# Substitutions in an antibody Fv designed against an anti-sigma factor antagonist

Target, the anti-sigma factor antagonist: MSVNTQVSADGQKLTISIKGRFDFAKHQAFRDSFGQVDNQRLNAIVVDLKEVTYLDSSALGMLLLLRDHAGGDDSDVRLVNSSSDVRKILAISNFDKLFDIS

Starting Fv, numbered sequentially along each chain: VH: QVQLVQSGAEVKKPGASVKVSCKASGYTFTSHNINWVRQAPGQGLEWMGWIRPSNGGTDYAQKVQGRVTMTADTSTSTAYMDLRSLRSDDTAVYYCARIYVDKRRLDEGVWGQGTTVTVSS VL: DIVMTQTPLSLSVTPGQPASISCKSSQSLNSYDKRVSLYWYLQKPGQPPQLLIYEVSNRYSGVPDRFSGSGSGTDFTLKISRVEAEDVGIYYCMQLEFAPGTFGQGTKVEIK

Predicted structure:
Amino acid sequence: MSVNTQVSADGQKLTISIKGRFDFAKHQAFRDSFGQVDNQRLNAIVVDLKEVTYLDSSALGMLLLLRDHAGGDDSDVRLVNSSSDVRKILAISNFDKLFDIS
Amino acid sequence: QVQLVQSGAEVKKPGASVKVSCKASGYTFTSHNINWVRQAPGQGLEWMGWIRPSNGGTDYAQKVQGRVTMTADTSTSTAYMDLRSLRSDDTAVYYCARIYVDKRRLDEGVWGQGTTVTVSS
Amino acid sequence: DIVMTQTPLSLSVTPGQPASISCKSSQSLNSYDKRVSLYWYLQKPGQPPQLLIYEVSNRYSGVPDRFSGSGSGTDFTLKISRVEAEDVGIYYCMQLEFAPGTFGQGTKVEIK
């Protein structure tokens, strides 16, 4: 599916994998991906961007909502495996100051 | 400072049940899952499952699915593991543990002292 | 289930000499974030396991720098640069990347 989740064996790390365009069309699926884990005591949330072909300002907004859900400045939200084009968008938006990007 | 203190040793007959307690102190009980791990005499460690105290969510190893119930009482900061229909091969030391550790957080990986459960006829 | 295979199962080491323990997984533990949940524990006689290494290579607080971890994919290693008497016990690797969490069968380290 275009948004998939996996939880680690001890229940403390959530991985959200996104395929294709990361835009407003994925809003509900993305919100559902972390809405099931409502206690905000996840130790880490990983957003895998390996298969993301494009993301826009609505996707950036959704990532910020995820960060708020995970505890804001105390959060451990990691954005991983982005393409060079996606990485540039994240850099221009100063997301490296808000997320762990690799 | 973080401690997990378990209930004392139990001797049971086959077919009985055992309930092991795990009292947490030194941290916010609802902030971490409690994992249960057992170790049969002379054997290695075997993961049994976890309880998420904040909402009561659980995940059990397939081997004990249907015979185990893990619960948490947030008012006493105590987790429980109830194993039913005991067999002789359930004889083990049972540990509760906070396992996940991340270098960005000051998490402590903490194990209880263990509870010996002996199942014999 | 992912099987974690440790070798050797037993080591007898002269004090001050190095030791190395291998842990191989039945499938790759490459995580999406490259922070693989691969842990090393020491269990001393009559005690619960003590954490040594988390996420492959990070030493847990208070663990001496003679302990180091490395590896990726299916192959992971714990090294003790100079074994001391207090290092005696059974060493376990554990993966938590994929449910269910699984342990290696253990490596007994003793002094000769």

All structures and effects on binding were computed, not measured, and reflect how a structure prediction model judged the interface.

## VH Lys52 and VH Gly59

The starting Fv, as first parent, received lysine in place of VH Arg52 and glycine in place of VH Asp59. The arginine had hydrogen-bonded to the backbone of target Gly11, while the aspartate had only grazed target Ala9. Predicted affinity was essentially unchanged, and the parent was kept. The lysine made only glancing contacts and the glycine no steady ones, but a new hydrogen bond from VH Asn55 to target Asp38 may have compensated.

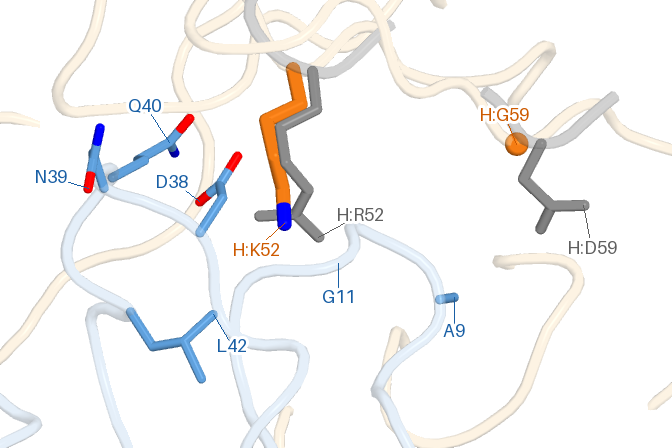
Lysine at VH 52 and glycine at VH 59, with old side chains gray, new ones orange, and target residues including Ala9, Gly11 and Asp38 blue. Dashes in these pictures mark polar contacts in a single prediction; the text follows the consensus of the predictions, so the two can differ.

## VH Lys104 and VH Ser107

Lysine was put in place of VH Arg104, which had bonded to the target's Ser75 backbone and formed a salt bridge with its Asp76. Serine replaced VH Asp107, a hydrogen-bond partner of target Asn43. The prediction was neutral, so neither was retained. The lysine preserved the backbone bond and still lay against target Asp76; the lost salt bridge and bond to target Asn43 seemed dispensable.

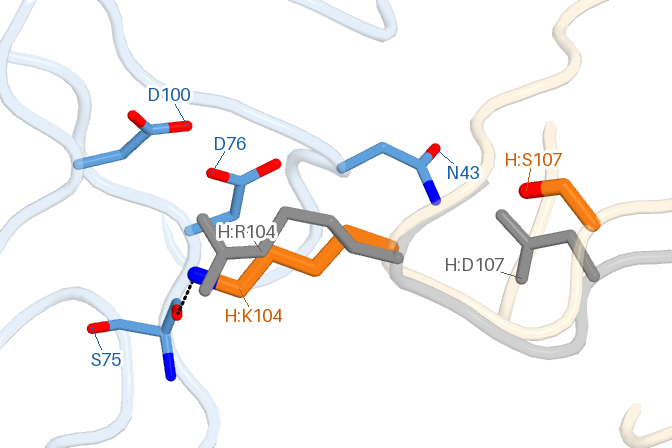
Lysine at VH 104 and serine at VH 107, with target Asn43, Ser75 and Asp76.

## VH Asn100 and VL Tyr35

This mutant carried asparagine in place of VH Tyr100 and tyrosine in place of VL Arg35. The old tyrosine had rested against target Asp10, Gln12 and Asn43; the arginine had bonded through its backbone to target Lys13 and lain against the like-charged target Arg78. The result was a predicted gain, and the mutant became the parent.

VH Asn100 still touched target Gln12 and Asn43. VL Tyr35 kept the backbone bond, covered target Arg78 and Val80, and hydrogen-bonded to target Asp100, which also gained a salt bridge from VL Lys34. Reduced repulsion and added packing may have helped, although neither substitution was tested alone.

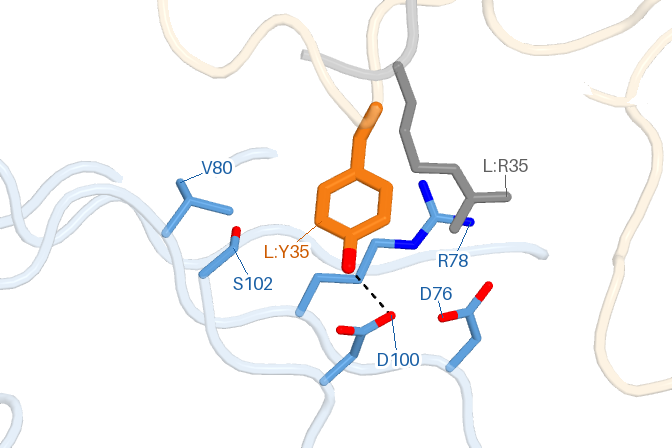
Tyrosine in place of VL Arg35, with target Arg78, Val80 and Asp100.

## VH Asn102 and VL Pro32

Asparagine was introduced in place of VH Asp102, which had touched target Asn43 near the like-charged target Asp76. Proline replaced VL Tyr32, which had hydrogen-bonded to the target's Thr15 and contacted its Val46 and Val80. Predicted affinity was lower, and the parent stayed. The asparagine bonded to the target Asn43 backbone, and the proline's backbone to target Asn81. Losses elsewhere, including the salt bridge from VL Lys34 to target Asp100, possibly outweighed these additions in this parent.

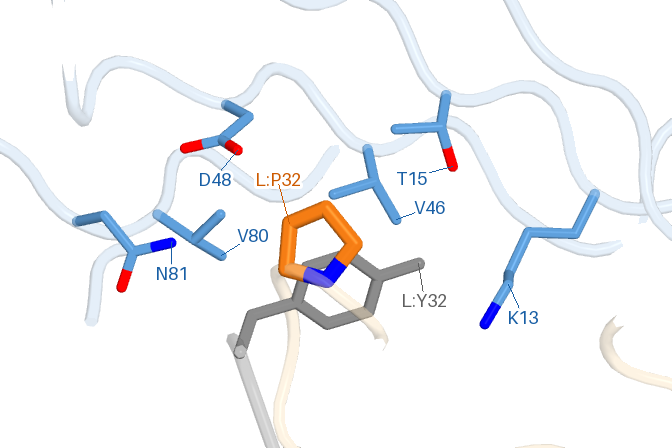
Proline in place of VL Tyr32, with target Thr15, Val46, Val80 and Asn81.

## VH Gly105 and VL Glu35

Glycine stood in place of VH Arg105, previously near target Arg41, and glutamate in place of VL Tyr35, previously against target Arg78, Val80 and Asp100. A large predicted loss ruled the pair out. The Fv could not be placed reliably, leaving its contacts unknown. A carboxylate near target Asp100 might have been repelled, and glycine might have loosened CDR-H3.

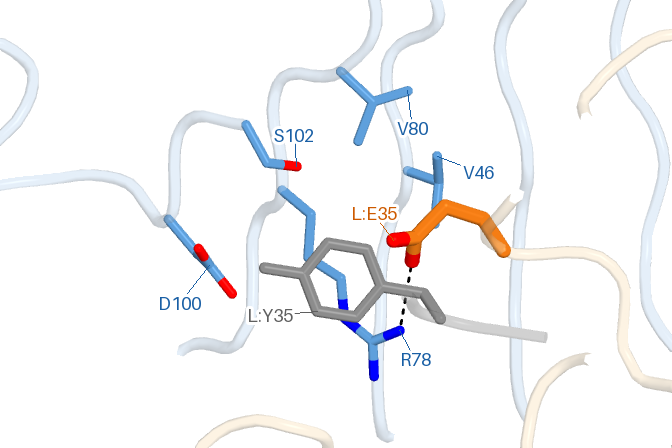
Glutamate in place of VL Tyr35, with target Arg78, Val80 and Asp100.

## VL Thr55 and VL Asp99

The substitutions were threonine in place of VL Glu55, which had formed a salt bridge with target Arg78, and aspartate in place of VL Ala99, which had packed against target Ala9. Predicted affinity was far lower, and both were dropped. No dependable complex emerged. Removing a charge pair and forcing a charge into a small nonpolar contact were both plausible causes.

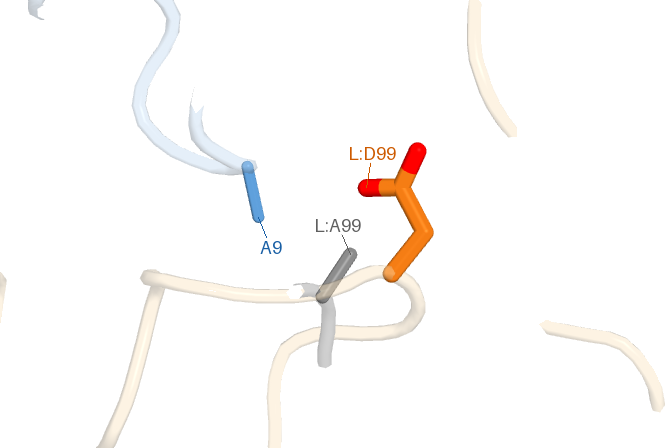
Aspartate in place of VL Ala99, with target Ala9.

## VH His100 and VL Arg97

Histidine was tested in place of VH Asn100, a neighbor of target Gln12 and Asn43, with arginine in place of VL Glu97. The glutamate had paired with target Lys13 and bonded through its backbone to target Gln6. The mutant showed a large predicted loss and was discarded. Its binding geometry was uncertain, but charge reversal beside target Lys13 could have been responsible, as could a poorly fitting histidine.

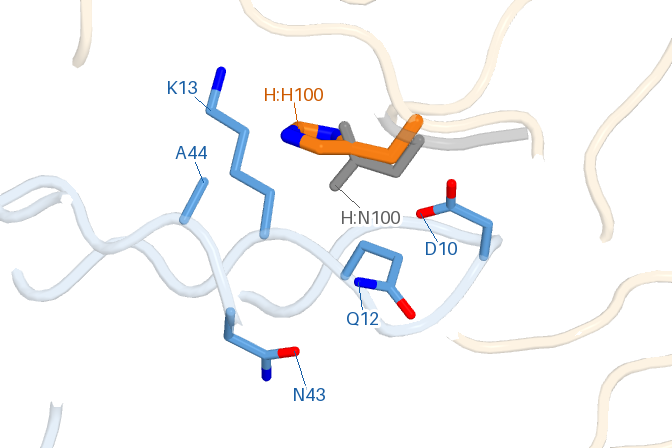
Histidine in place of VH Asn100, with target Asp10, Gln12 and Asn43.

## VH Tyr100 and VL Lys35

Tyrosine returned in place of VH Asn100, beside target Gln12 and Asn43, while lysine replaced VL Tyr35, which had covered target Arg78, Val80 and Asp100. A predicted loss left the parent standing. VH Tyr100 kept the asparagine's packing partners and added a backbone bond to target Asp10. VL Lys35 lacked the ring's packing and brought positive charge near target Arg78, which may have cost affinity in this background.

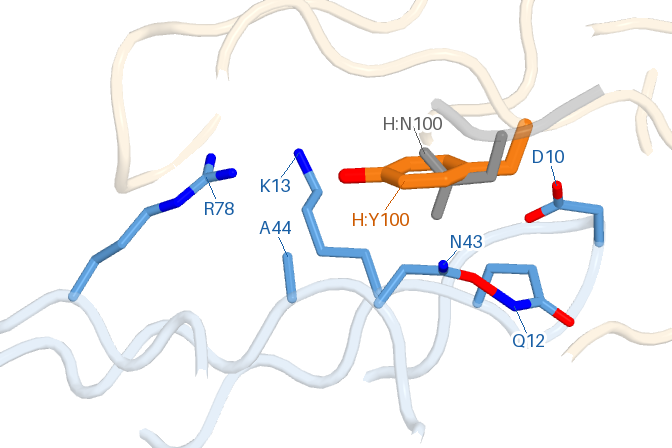
Tyrosine in place of VH Asn100, with target Asp10, Gln12 and Asn43.

## VL Arg35 and VL Leu37

This mutant had arginine in place of VL Tyr35, at the patch around target Val80 and Asp100, and leucine in place of VL Ser37, which had hydrogen-bonded to target Lys13. It had lower predicted affinity and was set aside. The arginine lay against target Arg78 without the tyrosine's hold on that patch, and the leucine touched target Lys13 with no hydrogen bond. Either missing interaction could have mattered.

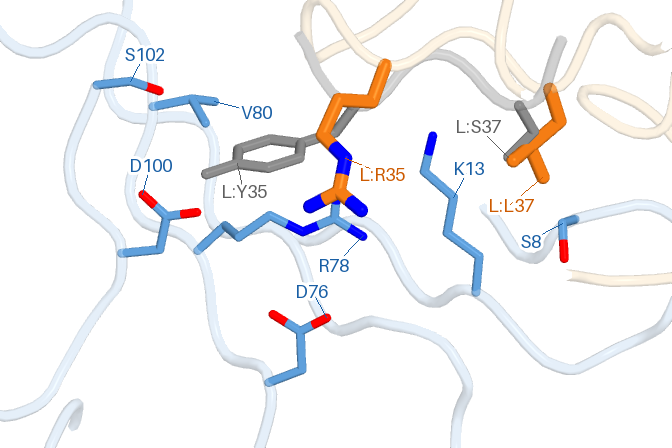
Arginine at VL 35 and leucine at VL 37, with target Lys13, Arg78 and Asp100.

## VL Leu32 and VL Arg35

Leucine in place of VL Tyr32 was combined with arginine in place of VL Tyr35. Between them, the tyrosines had contacted target Thr15, Val46, Arg78, Val80 and Asp100. Predicted affinity fell steeply, and the parent was retained. There was no trustworthy arrangement to inspect; perhaps these particular replacements could not hold CDR-L1 against the target's strands.

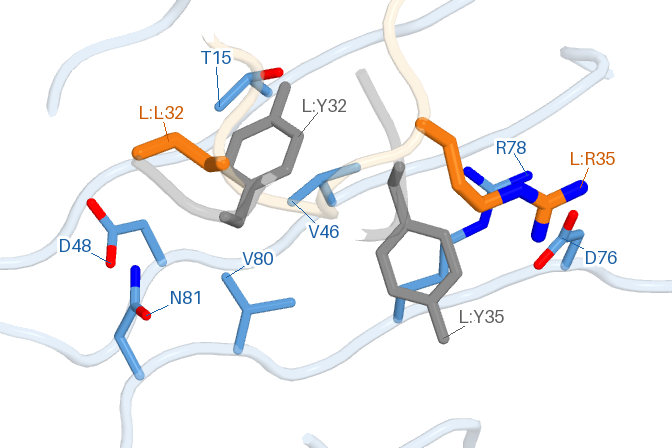
Leucine at VL 32 and arginine at VL 35, with target Thr15, Val46, Arg78 and Val80.

## VL Pro32 and VL Gln37

Proline in place of VL Tyr32 was now paired with glutamine in place of VL Ser37. The tyrosine had engaged target Thr15, Val46 and Val80, and the serine target Lys13. Predicted affinity was higher, and both substitutions were carried forward.

The proline sat against target Thr15 and Asp48, its backbone bonded to target Asn81, whereas the glutamine merely brushed target Ser8. VL Asp33 gained salt bridges to target Lys13 and Arg78, while VL Tyr35 lost packing. Proline may have fixed the loop in a shape that presented the aspartate well, but its earlier predicted loss alongside VH Asn102 suggested that the accompanying substitution mattered.

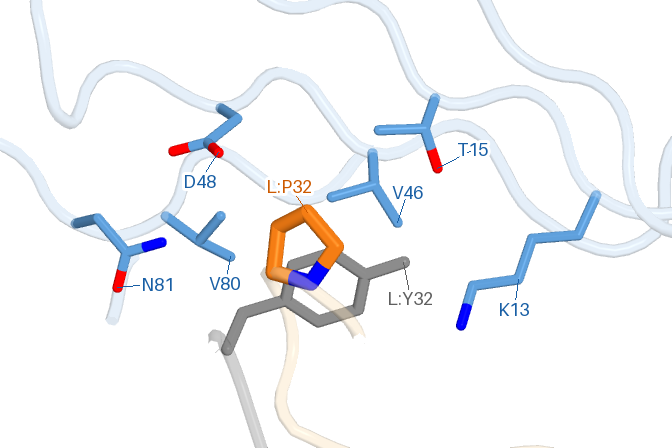
Proline in place of VL Tyr32, with target Thr15, Asp48 and Asn81.

## VH Asn102 and VL Arg35

The new parent received asparagine in place of VH Asp102, then salt-bridged to target Arg78, and arginine in place of VL Tyr35, by then only skimming target Lys13 and Arg78. A predicted gain made this mutant the parent.

VH Asn102 hydrogen-bonded to target Asp76 and to both backbone and side chain of target Asn43. VL Arg35 bonded through its backbone to target Lys13 and, despite lying against target Arg78, formed a salt bridge with target Asp100. An amide can donate hydrogen bonds where a carboxylate cannot, which probably suited this site. Both substitutions had appeared in earlier predicted losses, so their value seemed to depend on the surrounding sequence.

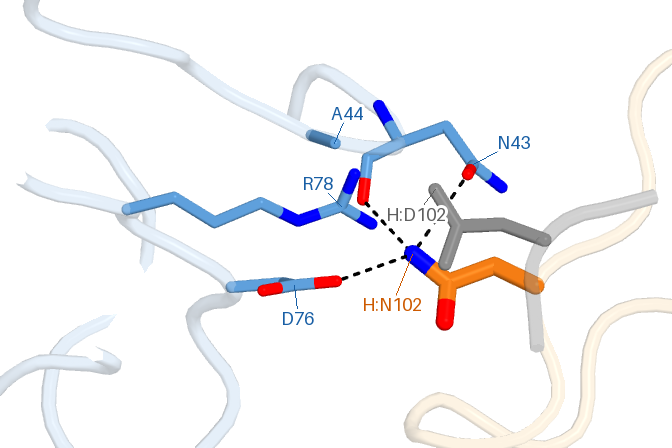
Asparagine in place of VH Asp102, with the old binder overlaid on the new pose beside target Asn43, Asp76 and Arg78.

## VL Arg31 and VL Gly33

Arginine went in place of VL Ser31, a hydrogen-bond partner of target Lys13, and glycine in place of VL Asp33, which had bridged target Lys13 and Arg78 and touched target Val46. The predicted loss was large, and the mutant was rejected. Its position on the target was unresolved. Removing an acid and adding a base beside these positive residues probably upset the charge balance.

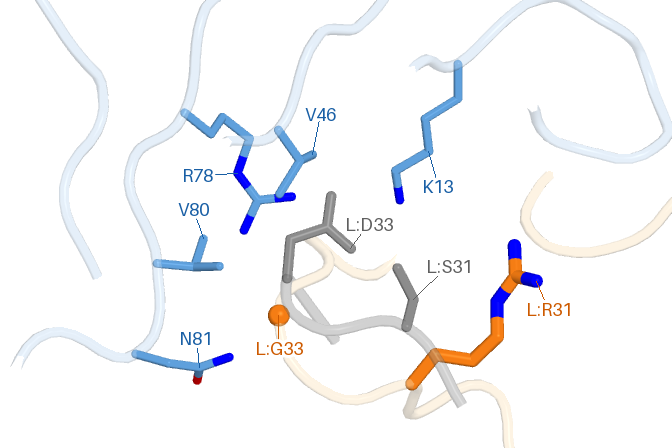
Arginine at VL 31 and glycine at VL 33, with target Lys13, Val46 and Arg78.

## VL Lys35 and VL Met101

Lysine was tried in place of VL Arg35, which had contacted target Lys13, Arg78 and Asp100, with methionine in place of VL Gly101, which had scarcely reached target Ala9. Predicted affinity held level, and the parent remained. The lysine kept only the backbone bond to target Lys13. Methionine packing against target Asp10, and a new salt bridge from VH Arg104 to target Asp100, may have made up the difference.

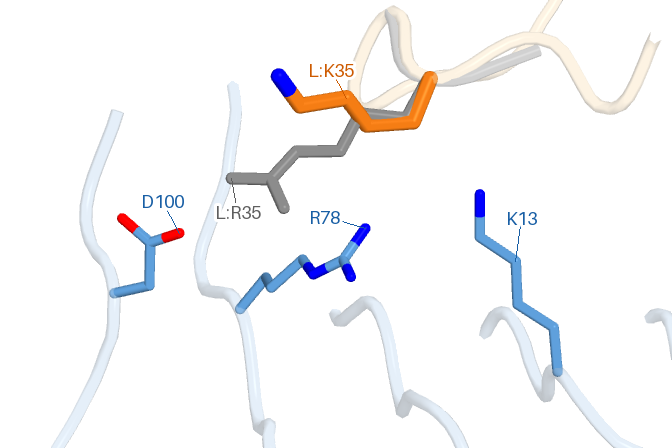
Lysine in place of VL Arg35, with target Lys13, Arg78 and Asp100.

## VH Arg102 and VH Gly105

This mutant bore arginine in place of VH Asn102 and glycine in place of VH Arg105. Both old residues had contacted target Asn43 and Asp76, and the latter had also bonded to the target Asp74 backbone. The outcome was a predicted loss, and neither was adopted. VH Arg102 took over that backbone bond, while the glycine made no lasting contact. Hydrogen bonds to target Asn43 from VH positions 100 and 102 disappeared, a likely source of the loss.

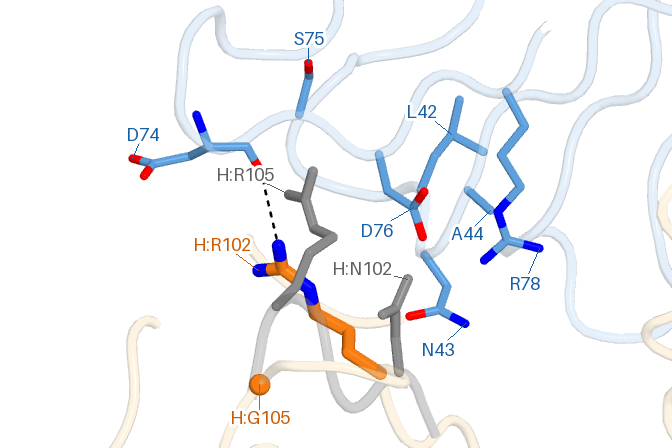
Arginine at VH 102 and glycine at VH 105, with target Asn43, Asp74 and Asp76.

## VH Leu53 and VH Leu107

Leucines were put in place of VH Pro53, which had no consistent target contact, and VH Asp107, which had hydrogen-bonded to target Asn43. No appreciable change was predicted, so the parent was kept. The leucines only grazed target Gln40 and Asn43, respectively. As with serine earlier, the hydrogen bond from VH Asp107 appeared expendable.

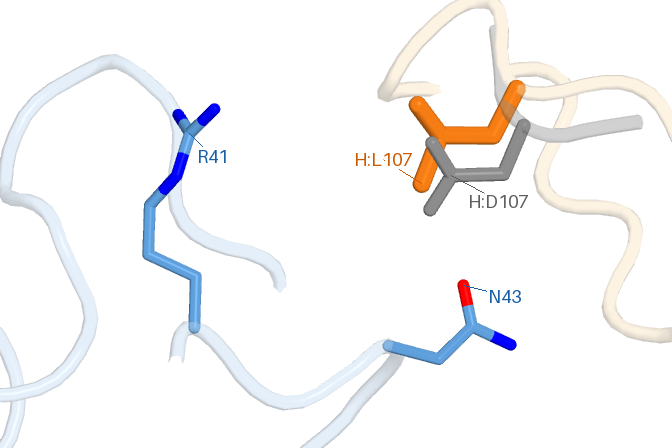
Leucine in place of VH Asp107, with target Arg41 and Asn43.

## VH Gln50 and VH Leu52

Glutamine was introduced in place of VH Trp50, which had bonded to the target's Ala9 backbone and covered its Asp10 and Gly11. Leucine replaced VH Arg52, a partner of the target Gly11 backbone. Predicted affinity was lower, and the pair was not kept. The glutamine touched target Asp10 and the leucine target Arg41, but both backbone bonds were gone. Since losing the VH Arg52 bond had been tolerated earlier, removal of the tryptophan was the likelier cause.

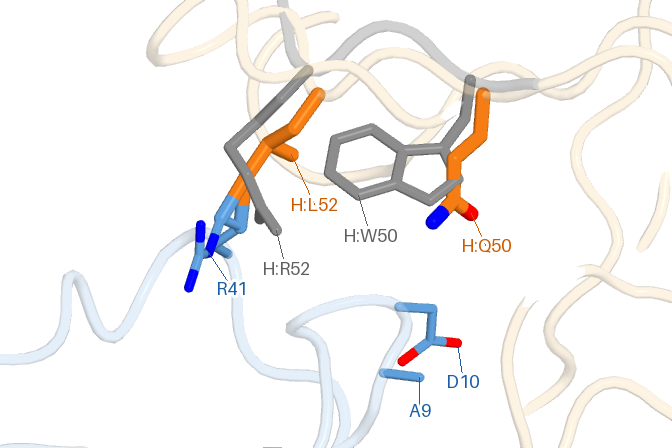
Glutamine at VH 50 and leucine at VH 52, with the old binder overlaid on the new pose beside target Ala9, Asp10 and Arg41.

## VH Asn100 and Asn102 with VL Pro32 and Gln37

The best design overall was: VH: QVQLVQSGAEVKKPGASVKVSCKASGYTFTSHNINWVRQAPGQGLEWMGWIRPSNGGTDYAQKVQGRVTMTADTSTSTAYMDLRSLRSDDTAVYYCARINVNKRRLDEGVWGQGTTVTVSS VL: DIVMTQTPLSLSVTPGQPASISCKSSQSLNSPDKRVQLYWYLQKPGQPPQLLIYEVSNRYSGVPDRFSGSGSGTDFTLKISRVEAEDVGIYYCMQLEFAPGTFGQGTKVEIK

It carried asparagines in place of VH Tyr100 and Asp102, proline in place of VL Tyr32 and glutamine in place of VL Ser37; VL Arg35 had been replaced and then restored. Its predicted affinity was far higher than that of the starting Fv, and its interface was modelled with confidence.

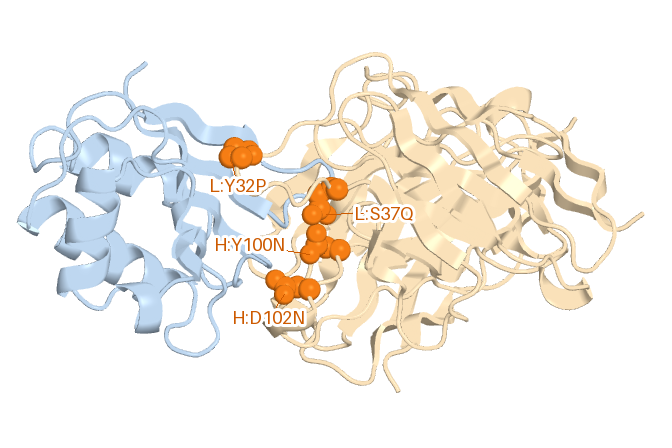
The whole final complex, with the target pale blue, the binder pale orange and side chains that differ from the start as orange spheres.

The predictions favored a binder that engaged three parts of the target. At the target loop from Ala9 to Gln12, they favored keeping the broad, hydrogen-bonding ring of VH Trp50 and the small nonpolar VL Ala99, while VH Asn33 and VL Leu96 bonded to the loop's backbone. Around target Asn43 and Asp76, they favored compact neutral amides at VH 100 and 102, supported by VH Arg105. At target Lys13 and Arg78, they favored retaining acids, namely VL Asp33 and probably VL Glu55 and Glu97, within a design that had rigid proline at VL 32 and polar glutamine at VL 37. The preference at VL 35 depended on context: tyrosine fared well beside VL Tyr32, and arginine or lysine once VL Pro32, VL Gln37 and VH Asn102 were present. VH 104 accepted lysine, and VH 107 accepted serine or leucine.

The predictions disfavored mutants that removed those VL acids, put an acid at VL 35 or 99, combined VL Leu32 with Arg35, placed glycine at VH 105 or gave up VH Trp50. Because every mutant carried a pair of substitutions, these preferences applied more securely to combinations than to single residues.